# Nanobody substitutions against myelin-oligodendrocyte glycoprotein

The starting design is a 126-residue nanobody modelled against one sheet and the adjoining loops of the Ig-like V-type domain of marmoset (Callithrix jacchus) myelin-oligodendrocyte glycoprotein. All structures and binding effects here come from computation, not measurement.

Target: QFRVIGPSHPIQALVGDAAELPCRISPGKNATGMEVGWYRSPFSRVVHLYRNGKDQDGEQAPEYRGRTELLKDDIGEGKVTLKIRNVRFPDEGGFTCFFRDHSYQEEAAMQLKVE

Starting design: EVQLVESGGGLVQPGGSLRLSCAASGFTINLDTEIHWVRRAPGKGEELVARLVIRLDFTYYADSVKGRFTISADISKNTAYLQMNSLRVEDTAVYYCAREGENYYYEDGEINADHWGQGTLVTVSS

Backbone model:
């Protein structure tokens, strides 16, 4: 029904700066009503969750509270970007973004390099 | 002593069903757990068959098994499952249960596991 597409190369960020993690669906369509999120493995650490038209604090892992913002300017076309502020070395590594529309869901992996 | 013990394999005819179990000990299957089912067919490498992220109820299935296999977990029994329906000869393989490993390297479709069971053989033949 759709595929999730993340960046093809590692995203680079300097310690203390913000990192932007783009994620989109193909074919593009309005994702305002979808569940959209980022998490890290192996402990299913929720980085950011958007559900029911709003950002959800309750399931976010403590190390990300207050540090994330979902940029939704293009969510009507199925494109979002997660902004992580004040990046630190423990943020380095894999992130997974996903889109879920009722029972259909897809995900894409991406890498953040911190220097 | 982390252990994963698979069971439920065997000989089945094409079109049949089997349910594989993965009993965990030495750790708890809970909302933070991510479980893989991986298979290795003769002469082939390892294939990620299914992945479950329990907290998010997120599942991944290989294209070759979509619509036929279902991954699940029963936290109260500390056990994960793979329900395999409409089995085909090409599903013949040793099936492994694996726990998600550390996330220092991450590519789509790659198996990221730090602990594996011994495997259970599934043979599909007429």
């Amino acid at each position: 029904q759709f595929r999730v597409i993340g960046p093809s190369h590692p995203i680079q960020a300097l310690v203390g700066d913000a990192a932007e993690l783009p994620c989109r669906i193909s074919p593009g369509k309005n994702a305002t009503g979808m569940e959209v999120g980022w998490y890290r493995s192996p402990f299913s650490r929720v980085v950011h969750l958007y559900r029911n038209g709003k950002d959800q604090d309750g399931e976010q892992a403590p190390e990300y509270r207050g540090r994330t913002e979902l940029l939704k300017d293009d969510i009507g076309e199925g494109k979002v970007t997660l902004k992580i502020r004040n990046v630190r070395f423990p943020d380095e590594g894999g992130f997974t973004c996903f889109f879920r529309d009722h029972s259909y869901q897809e995900e894409a992996a991406m890498q953040l390099k911190v220097e | 002593e982390v252990q994963l013990v698979e069971s439920g394999g065997g000989l089945v005819q094409p079109g049949g069903s089997l349910r594989l179990s993965c009993a965990a000990s030495g750790f708890t299957i809970n909302l933070d757990t991510e479980i893989h089912w991986v298979r290795r067919a003769p002469g082939k490498g390892e294939e990620l068959v299914a992945r479950l992220v329990i907290r998010l109820d997120f599942t991944y299935y290989a294209d070759s098994v979509k619509g036929r296999f279902t991954i699940s977990a029963d936290i109260s029994k500390n056990t994960a499952y793979l329900q395999m329906n409409s089995l085909r000869v090409e599903d013949t393989a040793v099936y492994y249960c694996a726990r998600e490993g550390e996330n220092y390297y991450y590519e789509d479709g790659e198996i990221n596991a730090d602990h594996w069971g011994q495997g259970t053989l599934v043979t599909v033949s007429s």

Numbering is sequential along each chain, not by an antibody scheme. CDR2 lies across the target's Y39 and F98 and makes backbone hydrogen bonds to its R100 and Q105. CDR1 and CDR3 meet the target loop from S41 to S44, while the binder's R51 and K66 form salt bridges with target E107 and E106, respectively.

Each mutant carries one binder substitution and is compared with the parent sequence, the best design up to that point.

## Y to Q at position 106

Changing Y to Q at position 106 in CDR3 is expected to reduce affinity. The tyrosine only grazes target S41, A109, M110 and Q111, yet the mutant cannot be placed reliably. The ring may matter more than its light contacts suggest.

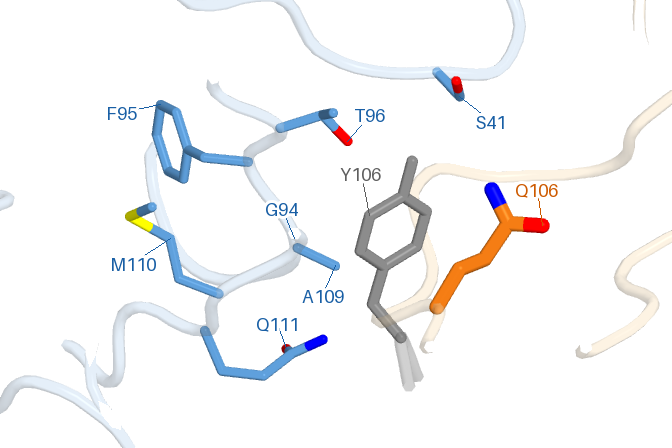
Y (gray) to Q (orange) at position 106, overlaid on the parent's pose, with target residues including S41, A109, M110 and Q111 in blue. Dashes in these pictures mark polar contacts in a single prediction; only those that persist from model to model count as bonds in the text.

## G to R at position 101

With G to R at position 101, predicted affinity decreases. This CDR3 glycine lies just within reach of target P42, and the mutant has no dependable pose. The loop may need glycine's small size or flexibility.

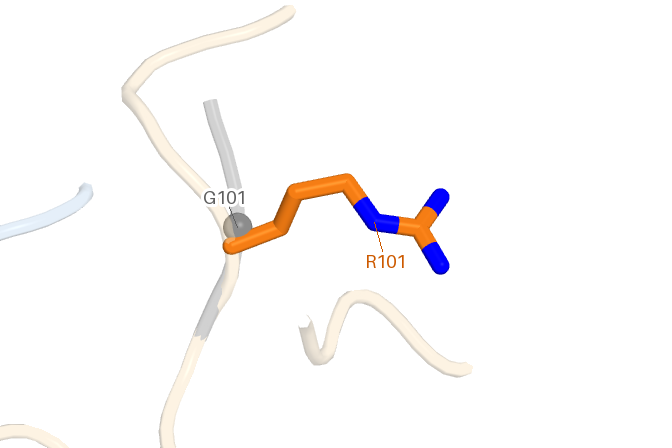
G to R at position 101, with no target residue near enough to show.

## V to L at position 53

The mutant with V to L at position 53 comes out behind in the prediction. The CDR2 valine rests against target Y39. Leucine's extra length may crowd that contact, though its placement is uncertain.

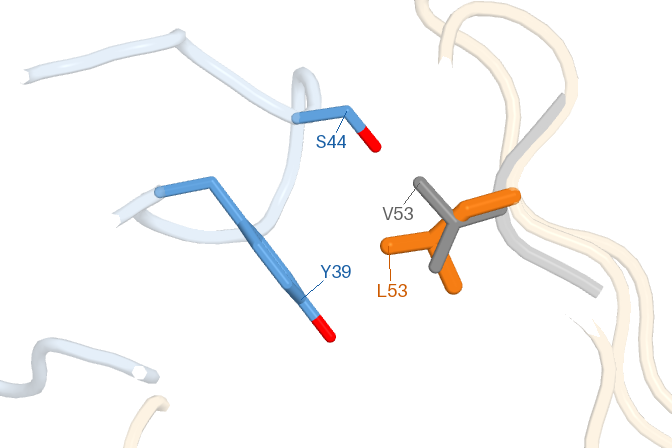
V to L at position 53, beside target Y39 and S44.

## T to S at position 33

Substituting T to S at position 33 in CDR1 is predicted to diminish binding. Threonine only brushes target S44 and the mutant's pose is unresolved, so the contacts do not explain the loss.

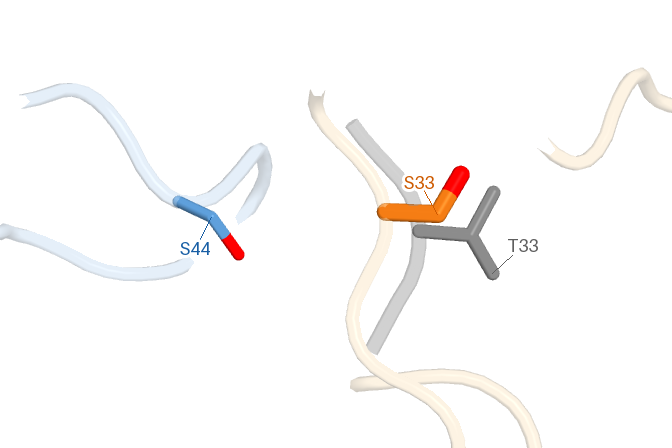
T to S at position 33, near target S44.

## F to L at position 58

Changing F to L at position 58 in CDR2 is expected to enhance affinity. Phenylalanine lies against target F98, Q105, E106 and E107, whereas leucine meets target Y39 and F98. The smaller, branched hydrophobic side chain probably fits this aromatic pair better. The mutant becomes the parent sequence.

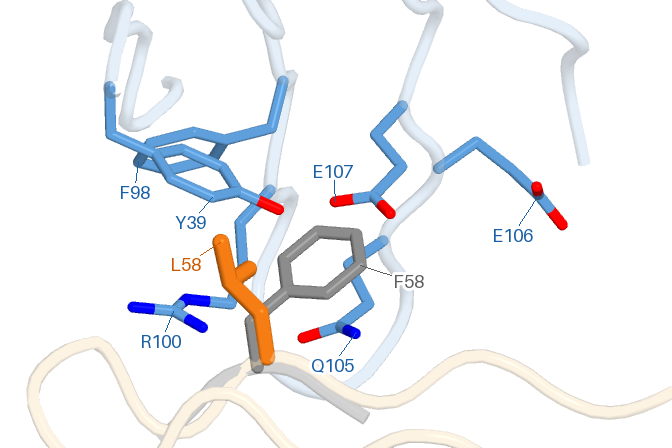
F to L at position 58, among target Y39, F98, R100, Q105, E106 and E107.

## L to Q at position 58

With L to Q at position 58, the nanobody is predicted to bind much more weakly. Leucine's contact with target Y39 and F98 gives way to an uncertain pose. A polar amide is probably a poor partner for these rings, since burying it costs hydrogen bonds to water.

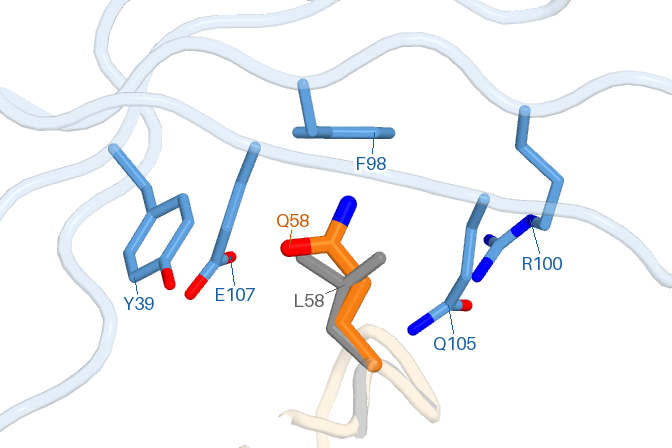
L to Q at position 58, overlaid on the parent's pose near target Y39, F98 and Q105.

## Y to D at position 104

Substituting Y to D at position 104 in CDR3 is predicted to boost binding greatly. Tyrosine leans on target S41 and P42 and shares a backbone hydrogen bond with target G94. Aspartate also bonds to that backbone, sits against target G93 and forms a salt bridge with target R40, a likely source of the gain.

Elsewhere, the binder's L31 backbone and R55 gain hydrogen bonds to target S44, and its E100 gains one to the target's F43 backbone. Binder E34 loses its packing against target S41 and P42 and its bond to the S44 backbone. D104 joins L58 in the parent sequence.

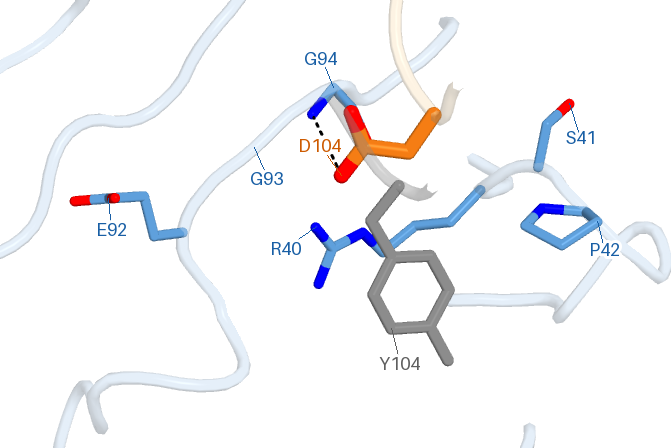
Y to D at position 104, with target R40, S41, P42, E92, G93 and G94.

## V to L at position 53, alongside L58 and D104

On this parent sequence, V to L at position 53 comes out far behind in the prediction. Both side chains contact target Y39, but the surroundings change. Binder L31 and R55 lose their hydrogen bonds to target S44, binder E34 bonds to that serine instead, and R55 pairs with target E59. The longer side chain may push its neighbours into a poorer arrangement.

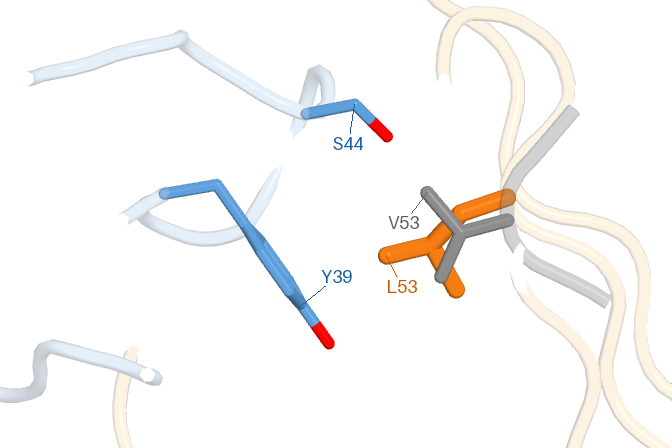
V to L at position 53, with target Y39 and S44.

## R to I at position 51

Predicted affinity decreases sharply with R to I at position 51 in CDR2. Arginine forms a salt bridge with target E107, which the short, uncharged isoleucine cannot supply. That loss may be why no convincing pose emerges.

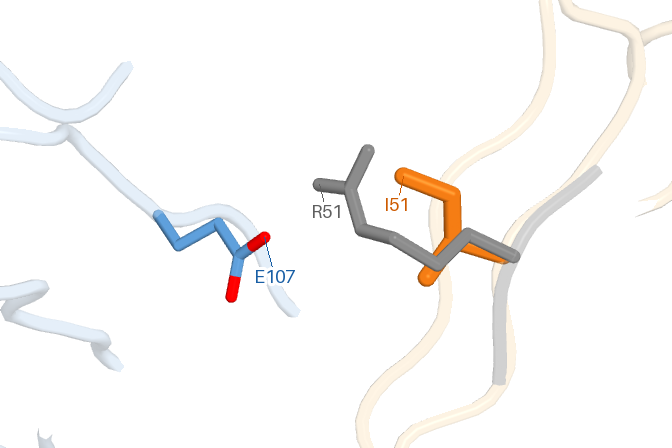
R to I at position 51, overlaid on the parent's pose beside target E107.

## L to W at position 56

Changing L to W at position 56 in CDR2 is expected to reduce affinity severely. Leucine nestles against target Y39 and F98 while its backbone bonds to target R100. The mutant has no reliable placement, suggesting that tryptophan is too bulky here.

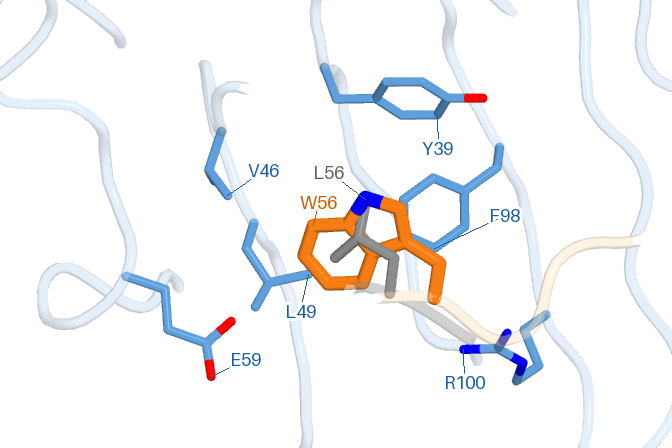
L to W at position 56, among target residues including Y39, F98 and R100.

## D to W at position 32

The mutant with D to W at position 32 is predicted to bind far more weakly. The CDR1 aspartate lies against target F43. Tryptophan could in principle stack on that ring, but the pose becomes uncertain, perhaps for lack of room.

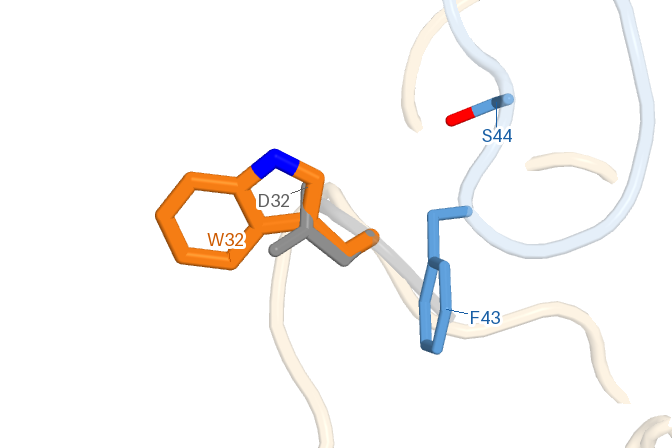
D to W at position 32, overlaid on the parent's pose near target F43 and S44.

## L to T at position 58

Substituting L to T at position 58 is predicted to diminish binding greatly. In this parent sequence, leucine contacts target Y39, F98 and Q105, while the mutant cannot be positioned with confidence. Threonine is probably too short and polar to cover the patch.

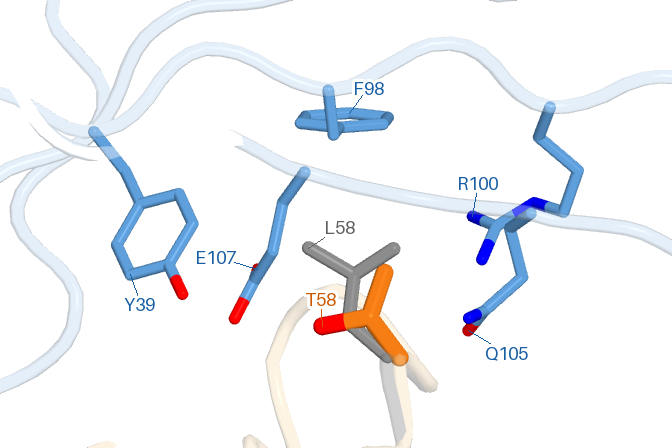
L to T at position 58, overlaid on the parent's pose by target Y39, F98 and Q105.

## E to G at position 100

With E to G at position 100 in CDR3, predicted affinity increases. Glutamate touches target P42 and bonds to the target's F43 backbone. Glycine makes no lasting contact, but binder R55 now bonds to that backbone. Removing the side chain may let the neighbours settle more favorably. G100 is carried into the parent sequence.

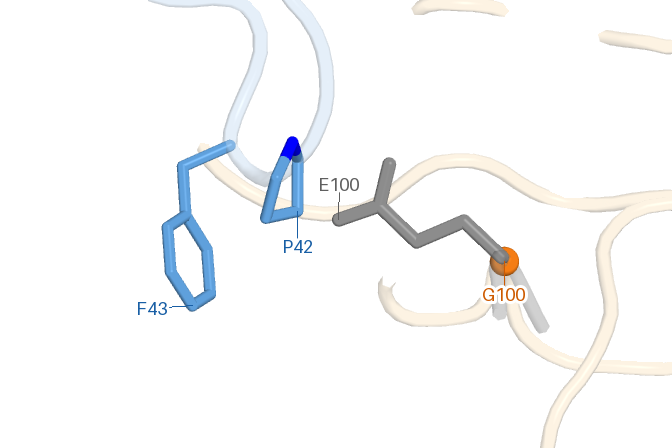
E to G at position 100, beside target P42 and F43.

## Y to T at position 106

The mutant with Y to T at position 106 comes out far behind in the prediction. Tyrosine now hydrogen-bonds to target S41, whereas threonine holds no stable contact. Binder D104 also loses its bond to the target's G94 backbone, and relief of a like-charge approach between binder D108 and target E107 does not compensate. As with glutamine, the missing ring may leave CDR3 less well supported.

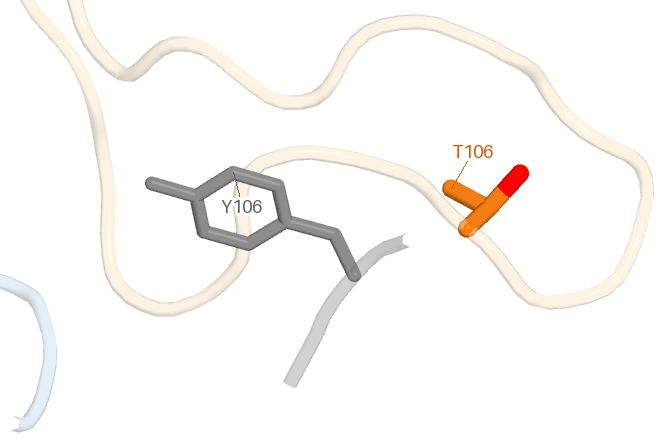
Y to T at position 106, with the parent overlaid on the mutant's pose and no target residue near enough to show.

## V to T at position 53

Changing V to T at position 53 is expected to reduce affinity sharply. Valine sits against target Y39, while threonine only skims target Y39 and S44. The two are similar in shape, so trading a methyl for a hydroxyl is the likely cause.

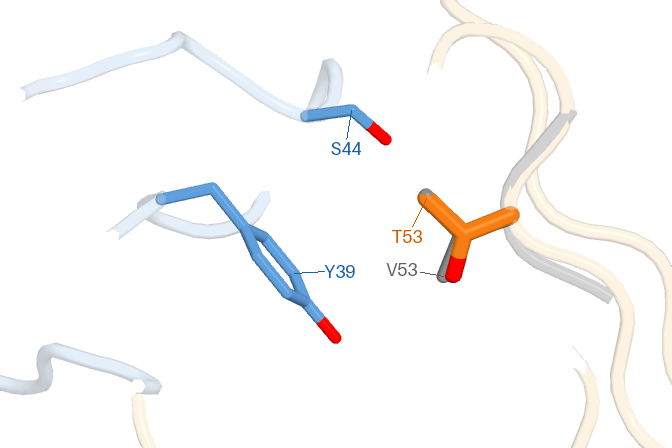
V to T at position 53, near target Y39 and S44.

## The final design and what the target favors

The best design combines F to L at position 58, Y to D at position 104 and E to G at position 100. It has a confidently modelled interface and is predicted to bind much more tightly than the starting design.

Final design: EVQLVESGGGLVQPGGSLRLSCAASGFTINLDTEIHWVRRAPGKGEELVARLVIRLDLTYYADSVKGRFTISADISKNTAYLQMNSLRVEDTAVYYCARGGENDYYEDGEINADHWGQGTLVTVSS

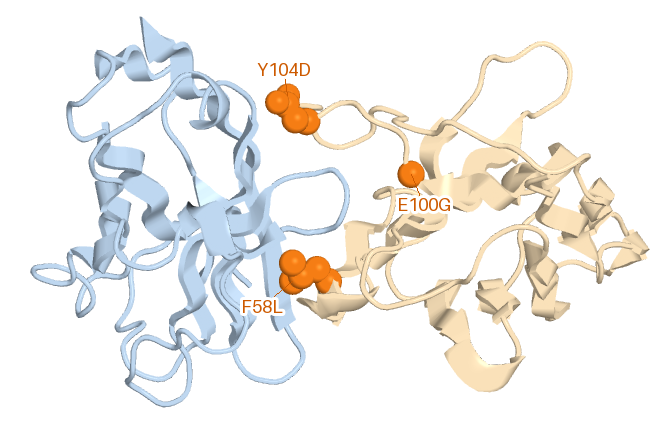
The final complex, with the target pale blue, the binder pale orange and side chains that differ from the start as orange spheres.

The predictions favor compact hydrophobic side chains over the target's Y39 and F98: valine at binder position 53 and leucine at 56 and 58. Complementary charges surround this patch, with binder R51, K66 and D104 pairing with target E107, E106 and R40, respectively.

The CDR2 backbone bonds to target R100 and Q105, and binder Y105 covers target G94 and A109 to Q111. Binder L31, D32, E34, R55 and Y106 hold the target loop from S41 to S44. Among the residues tried, the predictions prefer glycine at binder positions 100 and 101, tyrosine at 106 and threonine at 33.

They disfavor polar side chains at binder positions 53 and 58, added bulk at 32, 53, 56 and 101, and loss of the charge at 51 or the tyrosine at 106.